Designing a nanobody against methylated-DNA--[protein]-cysteine S-methyltransferase

This site on methylated-DNA--[protein]-cysteine S-methyltransferase, a DNA repair protein, poses a problem of mixed chemistry. Its loops expose backbone groups and small polar side chains that need hydrogen-bond partners once buried, while leucines and isoleucines lie among charged residues nearby. A binder has to cover the greasy parts without stranding the polar ones.

Target sequence: MNLKGTKFQIKVWNYLKKIPKGEIRTYLQVAKAIGKPKAHRAVANAIGKNPYAPKIPCHRVIRSDGGLGGYSGRGGIKTKLRLLRSEKVNI

Starting nanobody: QVQLQESGGGLVQSGGSLRLSCAASRNISSLYIVGWYRQAPGNQRELVASILSNGLADYVDSVKGRFTISRDIAENTVYLQMNSLNPEDTAVYYCKGRRLRGNAEYNYWGKGTQVTVSS

The two are predicted to dock like this:
């Protein structure tokens, strides 16, 4: 898959591809995983700009307090919840 | 309904340790995330650490390396091990669990347990 975006966006999106179906991560965990532990807000912005949803699974990322955050794909939060339930995430 | 009850708070000297427990009245696995929060006098309640149902944990910077959140599914309990405590950790500590069912979000708070760290 040939991703188009900034170097930071592509780093974030490449990590999201590694999140298994049925699992979730927090924005902070994504930031830590890409070696940028102080950048969770920038990570959230990059995830929100993902133009490859749902193939790049941005719906699998939530906030550290458990808030679902946003979903930039069609249908917003309701679609994010539906995708997570269809993937049998315990939500 | 899930009821959460904290225990394990108390008075401890600076540099000491405490372990907080958050016991759930029913299957803790129904909560996709459990978090520990704290509130010092005059401050807002703030997240300290959280654990997802898959066991992955997050910590705020001020407690990294000192605090560990963990979960015992068989005991329906989430723990917060607090090491190297300092007076800035003094607060009421609250446990919070979140559940999504259908399109509804449910939040369950414990009543809190006091932690006091003396110099």
């Amino acid at each position: 898959m040939n991703l188009k975006g900034t170097k930071f966006q592509i780093k974030v999106w490449n990590y999201l591809k590694k999140i298994p179906k049925g699992e979730i991560r927090t924005y902070l965990q994504v930031a830590k995983a890409i070696g940028k532990p102080k950048a969770h807000r920038a990570v959230a912005n990059a995830i929100g700009k993902n133009p490859y949803a749902p193939k790049i699974p941005c719906h699998r990322v939530i906030r550290s307090d458990g808030g679902l955050g946003g979903y930039s794909g069609r249908g917003g939060i309701k679609t994010k919840l539906r995708l997570l339930r269809s993937e049998k995430v315990n939500i | 309904q899930v009821q959460l009850q904290e225990s394990g708070g108390g008075l401890v000297q600076s540099g000491g340790s405490l372990r907080l427990s958050c016991a759930a009245s029913r299957n803790i696995s129904s909560l996709y995330i459990v978090g520990w929060y704290r509130q010092a006098p005059g401050n807002q309640r703030e997240l300290v650490a959280s654990i997802l149902s898959n066991g992955l944990a997050d910590y705020v910077d001020s407690v990294k390396g000192r605090f560990t959140i963990s979960r015992d599914i068989a005991e329906n309990t989430v723990y917060l091990q607090m090491n190297s405590l300092n007076p800035e950790d003094t607060a009421v500590y609250y446990c919070k669990g979140r559940r999504l069912r259908g399109n509804a979000e449910y939040n369950y708070w414990g009543k809190g347990t006091q932690v006091t760290v003396s110099s």

All structures and changes in binding described here are computed predictions, not measurements. Residues are numbered sequentially along each chain, without an antibody numbering scheme.

At the start, the nanobody's CDR1 loop lays Tyr32 against target Ile62, Gly66 and Ile91. CDR2 meets the target stretch from Ile24 to Gln29, along with target Ser64, and CDR3 reaches target Asp65, Leu68 and Arg85. Each candidate carries mutations in the nanobody and is compared with the parent sequence, the best design up to that point.

1. Asp58→Gln makes predicted binding much weaker. In CDR2, Asp58 hydrogen-bonds to target Thr26, Gln29 and Ser64 and rests against target Leu28. Glutamine is longer and neutral, so it probably fits these donors less well, though the candidate has no reliable pose to inspect.

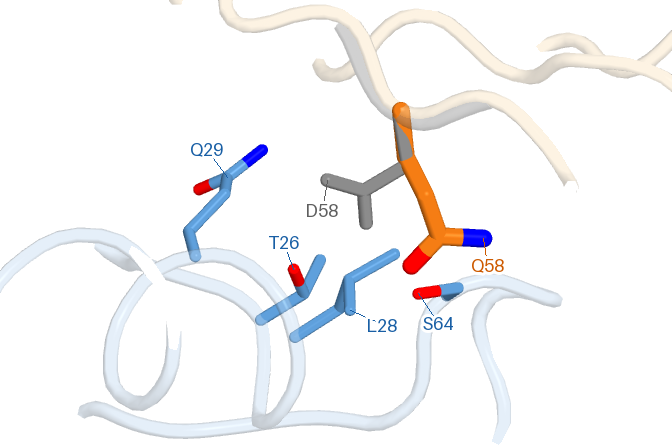
Asp58→Gln laid onto the parent's pose, with the old side chain gray, the new one orange, and target Thr26, Leu28, Gln29 and Ser64 blue. Dashes in these pictures mark polar contacts in a single prediction; only those that persist from model to model count as bonds in the text.

2. With Asp58→Glu, the modelled interface deteriorates sharply, and the nanobody cannot be placed with confidence. Glutamate keeps the charge and adds only a methylene. Charge alone is therefore not enough, and the bonds to target Thr26, Gln29 and Ser64 seem to need aspartate's shorter reach.

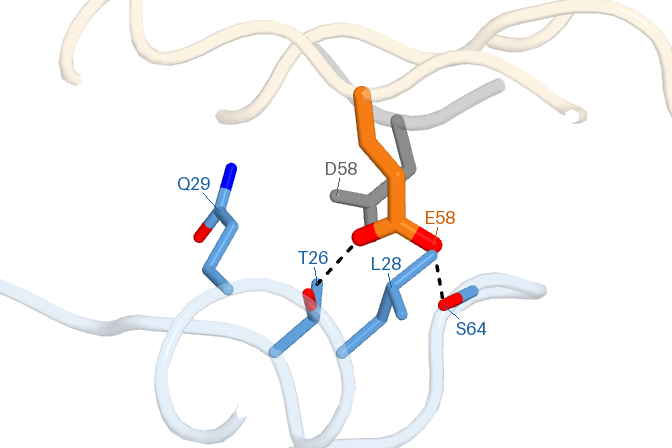
Asp58→Glu beside target Thr26, Leu28, Gln29 and Ser64.

3. The candidate combining Leu52→Trp, Leu56→Glu and Asn103→Ile is expected to be a much weaker binder. In the parent's CDR2, Leu52 covers target Ile24 and Thr26, and Leu56 covers target Arg25 and Gln29, while Asn103 in CDR3 only grazes the surface. Added bulk or charge could spoil the leucines' fit, but the pose is uncertain and no single mutation can be blamed.

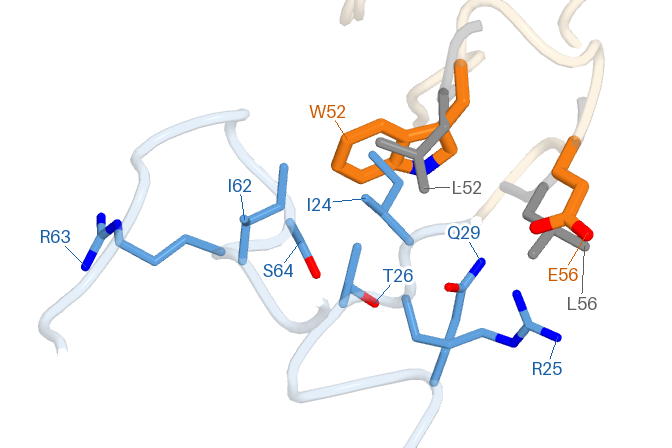
Leu52→Trp and Leu56→Glu near target Ile24, Arg25, Thr26 and Gln29.

4. After Ala57→Ile, predicted binding is far weaker. This CDR2 alanine brushes target Gln29 and Lys32, and isoleucine brushes only the former. Framework Asp61 also loses its salt bridge to target Lys38, but these small shifts do not explain so large an effect.

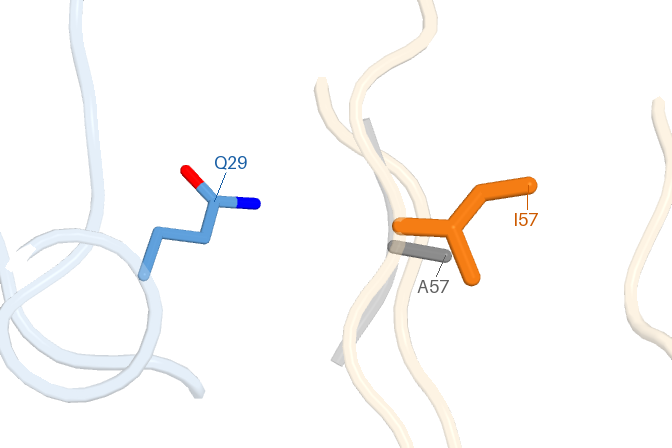
Ala57→Ile next to target Gln29.

5. Asp58→Ala causes the modelled interface to deteriorate severely, leaving no dependable pose. A methyl group cannot hydrogen-bond to target Thr26, Gln29 or Ser64. Since shortening this residue is costly just as lengthening it is, the polar bonds themselves probably matter.

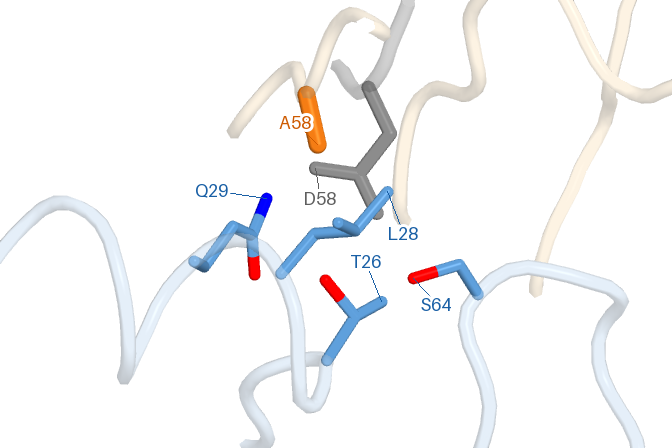
Asp58→Ala with target Thr26, Leu28, Gln29 and Ser64.

6. Together, Asn54→Ser, Leu56→Pro and Gly102→Lys weaken predicted binding. Ser54 gains hydrogen bonds to the backbone of target Ile24 and Asn90, and Pro56 still lies against target Arg25, but Lys102 gives up glycine's backbone bond to target Arg85. Binder Asp58 trades target Thr26 for a salt bridge with target Lys32, and binder Ser50 loses its bond to target Ser64. The new contacts apparently do not repay those lost.

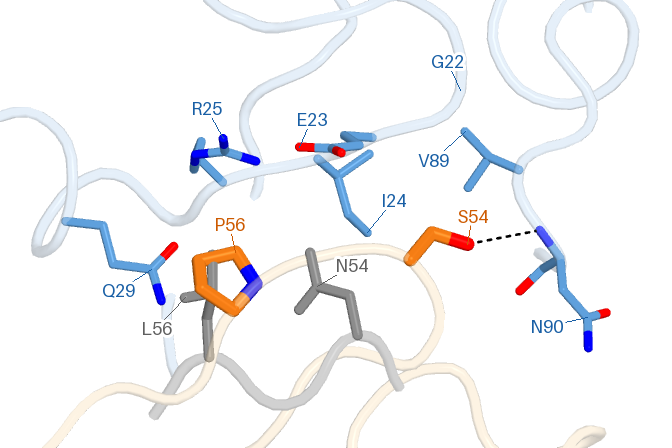
Asn54→Ser and Leu56→Pro among target Ile24, Arg25, Gln29, Val89 and Asn90.

7. Arg98→Ser strengthens predicted binding and gives the new parent sequence. In CDR3, arginine forms a salt bridge with target Asp65, bonds to its backbone and leans on target Gly66, whereas serine merely skims target Asn90. Meanwhile binder Tyr32 gains contact with target Ile24 and Leu68, and binder Ile33 moves from target Asp65 to Ser64. This repacking may outweigh the lost ion pairs, which include that of binder Asp61 with target Lys38, since exposed salt bridges often contribute little.

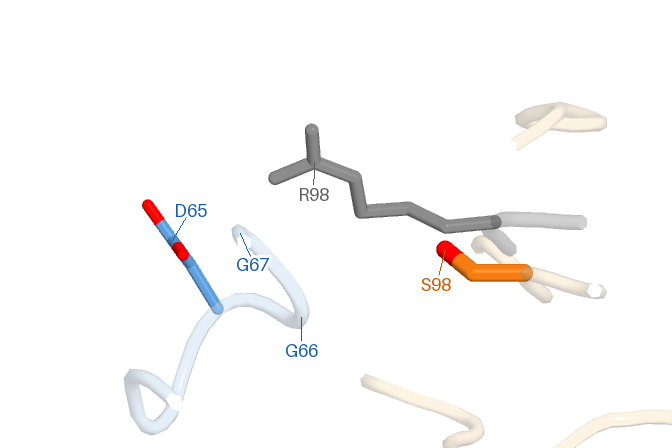
Arg98→Ser beside target Asp65, Gly66 and Gly67.

8. A much weaker binder is expected from Asn54→Ser, Asp58→Arg and Leu100→Ala, and no trustworthy pose emerges. Arginine puts a long cation where aspartate accepts hydrogen bonds, and alanine removes most of a CDR3 side chain that meets target Leu68, Leu81 and Leu84. Either could be damaging, while Asn54 has little contact to lose.

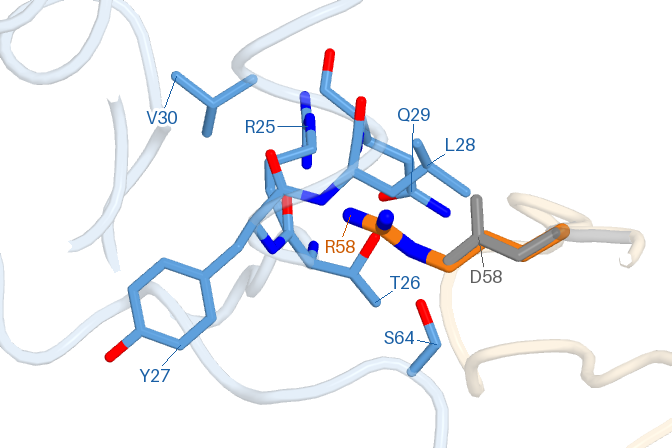
Asp58→Arg laid onto the parent's pose, near target Thr26, Leu28, Gln29 and Ser64.

9. Ser98→Leu leaves predicted binding far weaker and the pose unresolved. Serine hardly engages the target, so lost contacts are no explanation. A branched hydrocarbon may suit the polar loop around target Asp65 poorly, whereas both serine and arginine can form hydrogen bonds.

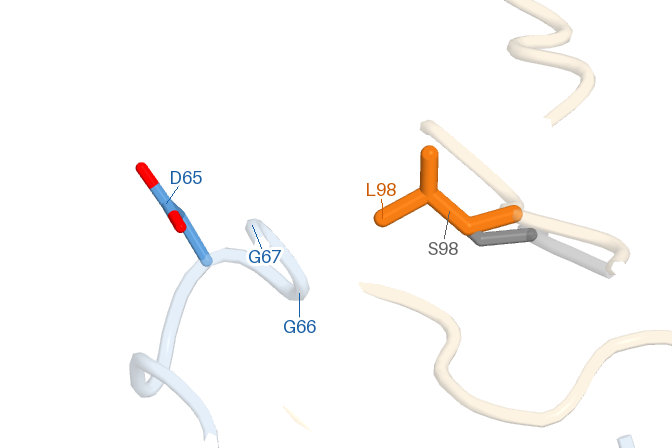
Ser98→Leu with target Asp65, Gly66 and Gly67.

10. With Leu52→Gly, the modelled interface deteriorates greatly, and no convincing placement is found. Leucine lies across target Ile24, Arg25 and Thr26. Glycine removes that nonpolar cover and may also make CDR2 more flexible.

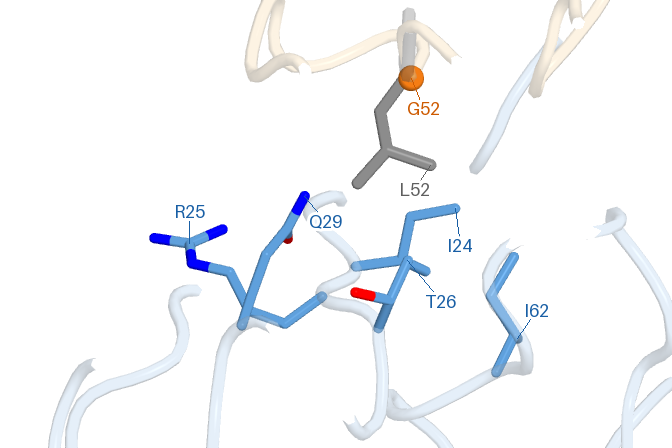
Leu52→Gly laid onto the parent's pose, by target Ile24, Arg25 and Thr26.

11. Ser30→Arg, Leu31→Ser and Ser98→Leu together give much weaker predicted binding, without a credible pose. In the parent's CDR1, Ser30 bonds through its backbone to target Asn90, which binder Leu31 touches lightly. Ser98→Leu is very costly alone, so this candidate says little about the CDR1 mutations.

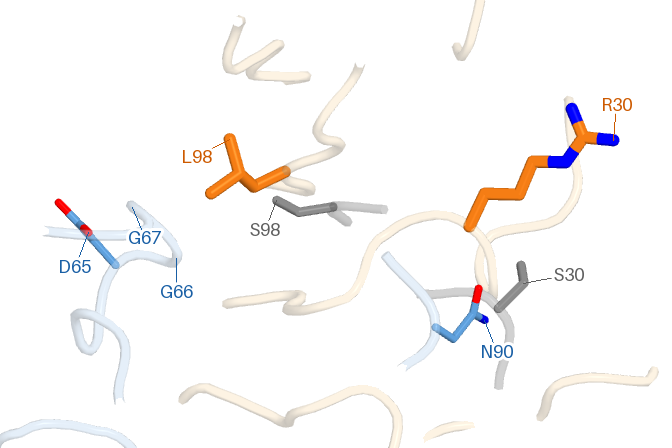
Ser98→Leu and Ser30→Arg with target Asp65, Gly66, Gly67 and Asn90.

12. The Leu52→Arg candidate is expected to be a far weaker binder. It docks differently, with arginine bonding to the backbone of target Gly66 and touching target Ile91, away from leucine's place on target Ile24, Arg25 and Thr26. That patch may disfavor a long cation, especially beside the target's own arginine.

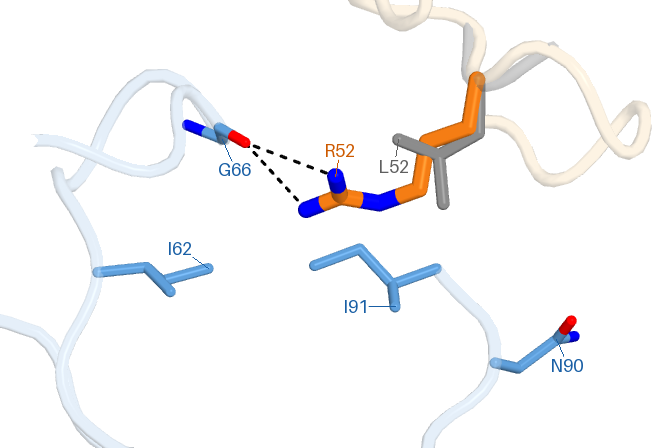
Leu52→Arg with the parent laid onto the new pose, near target Ile62, Gly66, Asn90 and Ile91.

13. Under Tyr32→Glu, Asp58→Met and Ala104→Ile, the modelled interface deteriorates badly and the docking becomes uncertain. Glutamate replaces a ring lying against target Ile24, Ile62 and Leu68, and methionine cannot reproduce aspartate's hydrogen bonds. Ala104 only grazes target Leu81. Judging from earlier candidates, losing Asp58 could suffice.

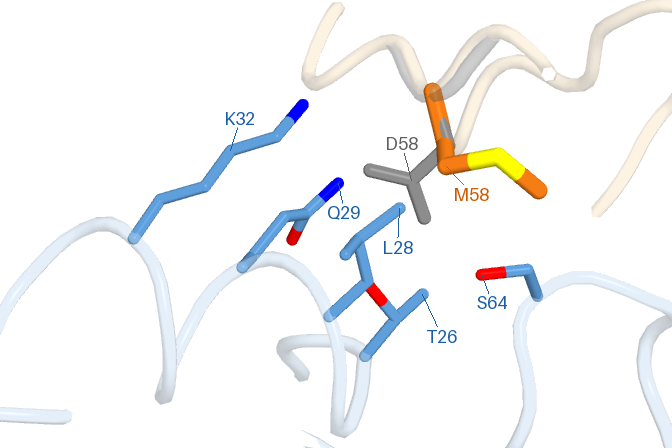
Asp58→Met laid onto the parent's pose, with target Thr26, Leu28, Gln29 and Ser64.

14. Combining Ser29→Asp, Ser50→Leu and Asp58→His makes predicted binding much weaker. In an altered pose, His58 bonds to target Ile24 and Gln29, Leu50 rests on target Gly66, and Asp29 has no lasting partner. Binder Ser50 and Asp58 both hydrogen-bond to target Ser64 in the parent, so losing that shared anchor may explain the shift.

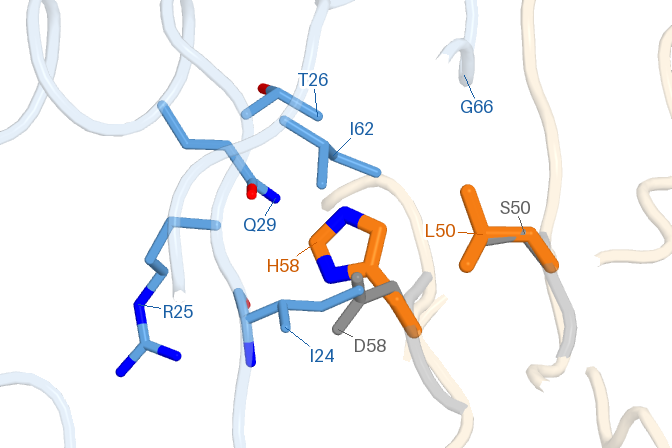
Asp58→His and Ser50→Leu with the parent laid onto the new pose, near target Ile24, Thr26, Gln29 and Gly66.

15. Tyr32→Ala, Leu52→Val and Gly102→Phe are expected to yield a far weaker binder. Ala32 lacks tyrosine's broad packing and its bond to the backbone of target Gly66, Val52 retains only target Ile24, and Phe102 scarcely reaches target Leu81. New polar contacts, including binder Asn54 with target Glu23, apparently cannot replace the lost surface.

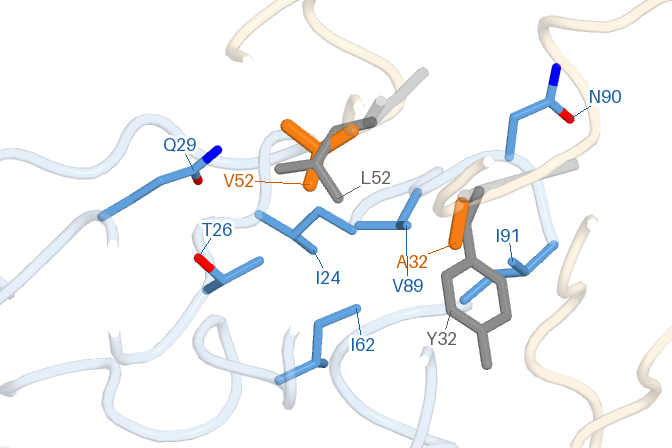
Tyr32→Ala and Leu52→Val among target Ile24, Thr26, Ile62 and Asn90.

16. With Leu100→Tyr, the modelled interface improves, and this candidate becomes the parent sequence. Tyrosine keeps leucine's contact with target Leu68 and Leu81, and reaches target Ile91 in place of Leu84. Binder Asn103 now settles against target Lys78 and Leu81. The broad ring probably suits this hydrophobic patch, even though a backbone bond to target Asn90 and some packing by binder Tyr32 are lost.

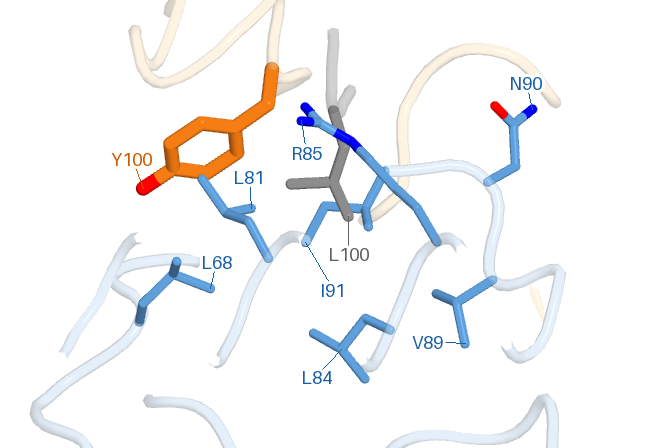
Leu100→Tyr among target Leu68, Leu81, Leu84 and Ile91.

17. Asn103→Tyr leaves predicted binding essentially unchanged, so the parent sequence stays. Both side chains lie against target Lys78 and Leu81. The ring fits on this helix but finds no new partner.

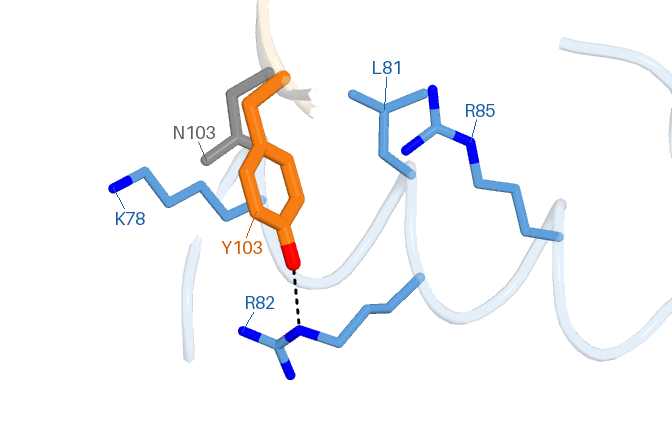
Asn103→Tyr beside target Lys78, Leu81, Arg82 and Arg85.

18. The candidate with Ser98→Arg, Asn103→Tyr and Glu105→Ala is expected to be a stronger binder, and all three mutations enter the parent sequence. Unlike the disengaged serine, Arg98 rests on target Gly66 and bonds to its backbone. Tyr103 keeps target Lys78 and Leu81 and adds packing and a hydrogen bond to target Arg82. Ala105 drops glutamate's faint contact with target Gly66 and Gly67. Removing that acid may help Arg98 settle, but the gain belongs to the combination, since Tyr103 alone makes no clear difference and serine is preferred at 98 in the starting background.

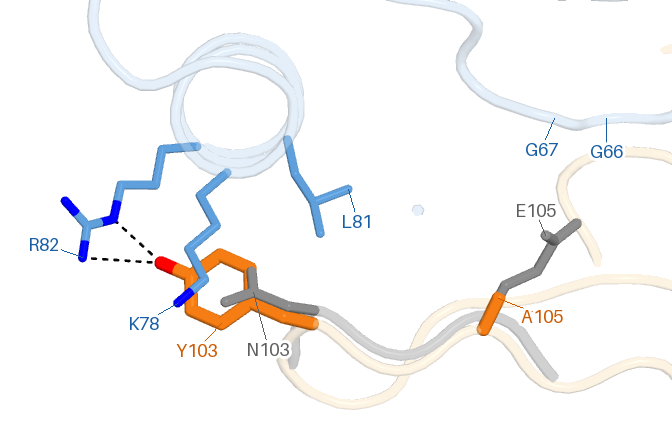
Asn103→Tyr and Glu105→Ala with target Gly66, Gly67, Lys78, Leu81 and Arg82.

19. After Gly102→Glu, the modelled interface holds steady, and the mutation is not carried forward. Both residues bond to target Arg85 through their own backbone. Glutamate forms no salt bridge with it, which may be why the added charge brings nothing.

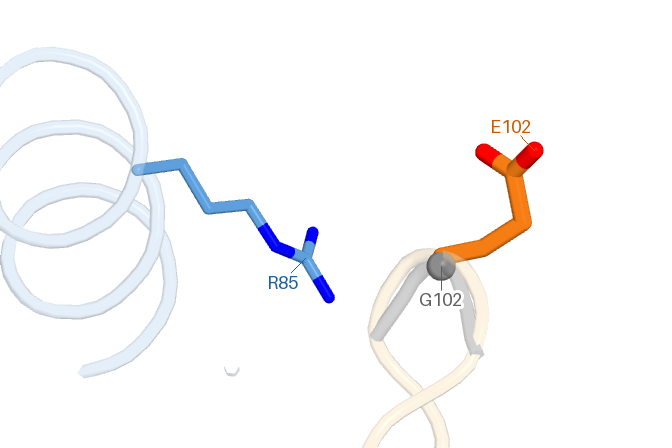
Gly102→Glu next to target Arg85.

The best design overall is candidate 18: QVQLQESGGGLVQSGGSLRLSCAASRNISSLYIVGWYRQAPGNQRELVASILSNGLADYVDSVKGRFTISRDIAENTVYLQMNSLNPEDTAVYYCKGRRYRGYAAYNYWGKGTQVTVSS

It differs from the start by Leu100→Tyr, Asn103→Tyr and Glu105→Ala, with position 98 back at arginine. Its predicted binding is far stronger than the starting nanobody's, and its interface is modelled with confidence.

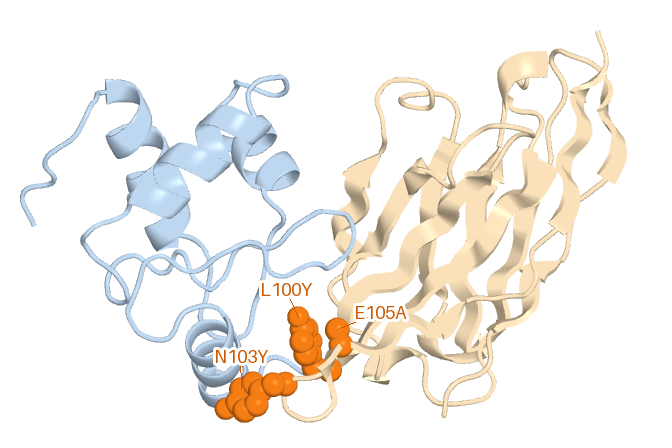
The whole final complex, with the target pale blue, the nanobody pale orange and the side chains that differ from the start as orange spheres.

For this target, the predictions favor a precise polar anchor in CDR2 with hydrophobic cover beside it. Binder Asp58 is the clearest requirement, its short carboxylate joining target Thr26, Gln29 and Ser64. Leu52 supplies a medium-sized nonpolar side chain over target Ile24 to Thr26. The small hydroxyl of binder Ser50, the aliphatic Leu56 and the hydrogen-bonding ring of Tyr32 also appear worth keeping, although they are changed only in combinations.

In CDR3, the predictions favor tyrosine at 100 against target Leu68, Leu81 and Ile91, joined by binder Arg98, Tyr103 and Ala105 as a set. Position 102 works through its backbone and accepts glycine or glutamate. The predictions argue against replacing binder Asp58, even with glutamate, and against glycine or arginine at 52, isoleucine at 57 and leucine at 98.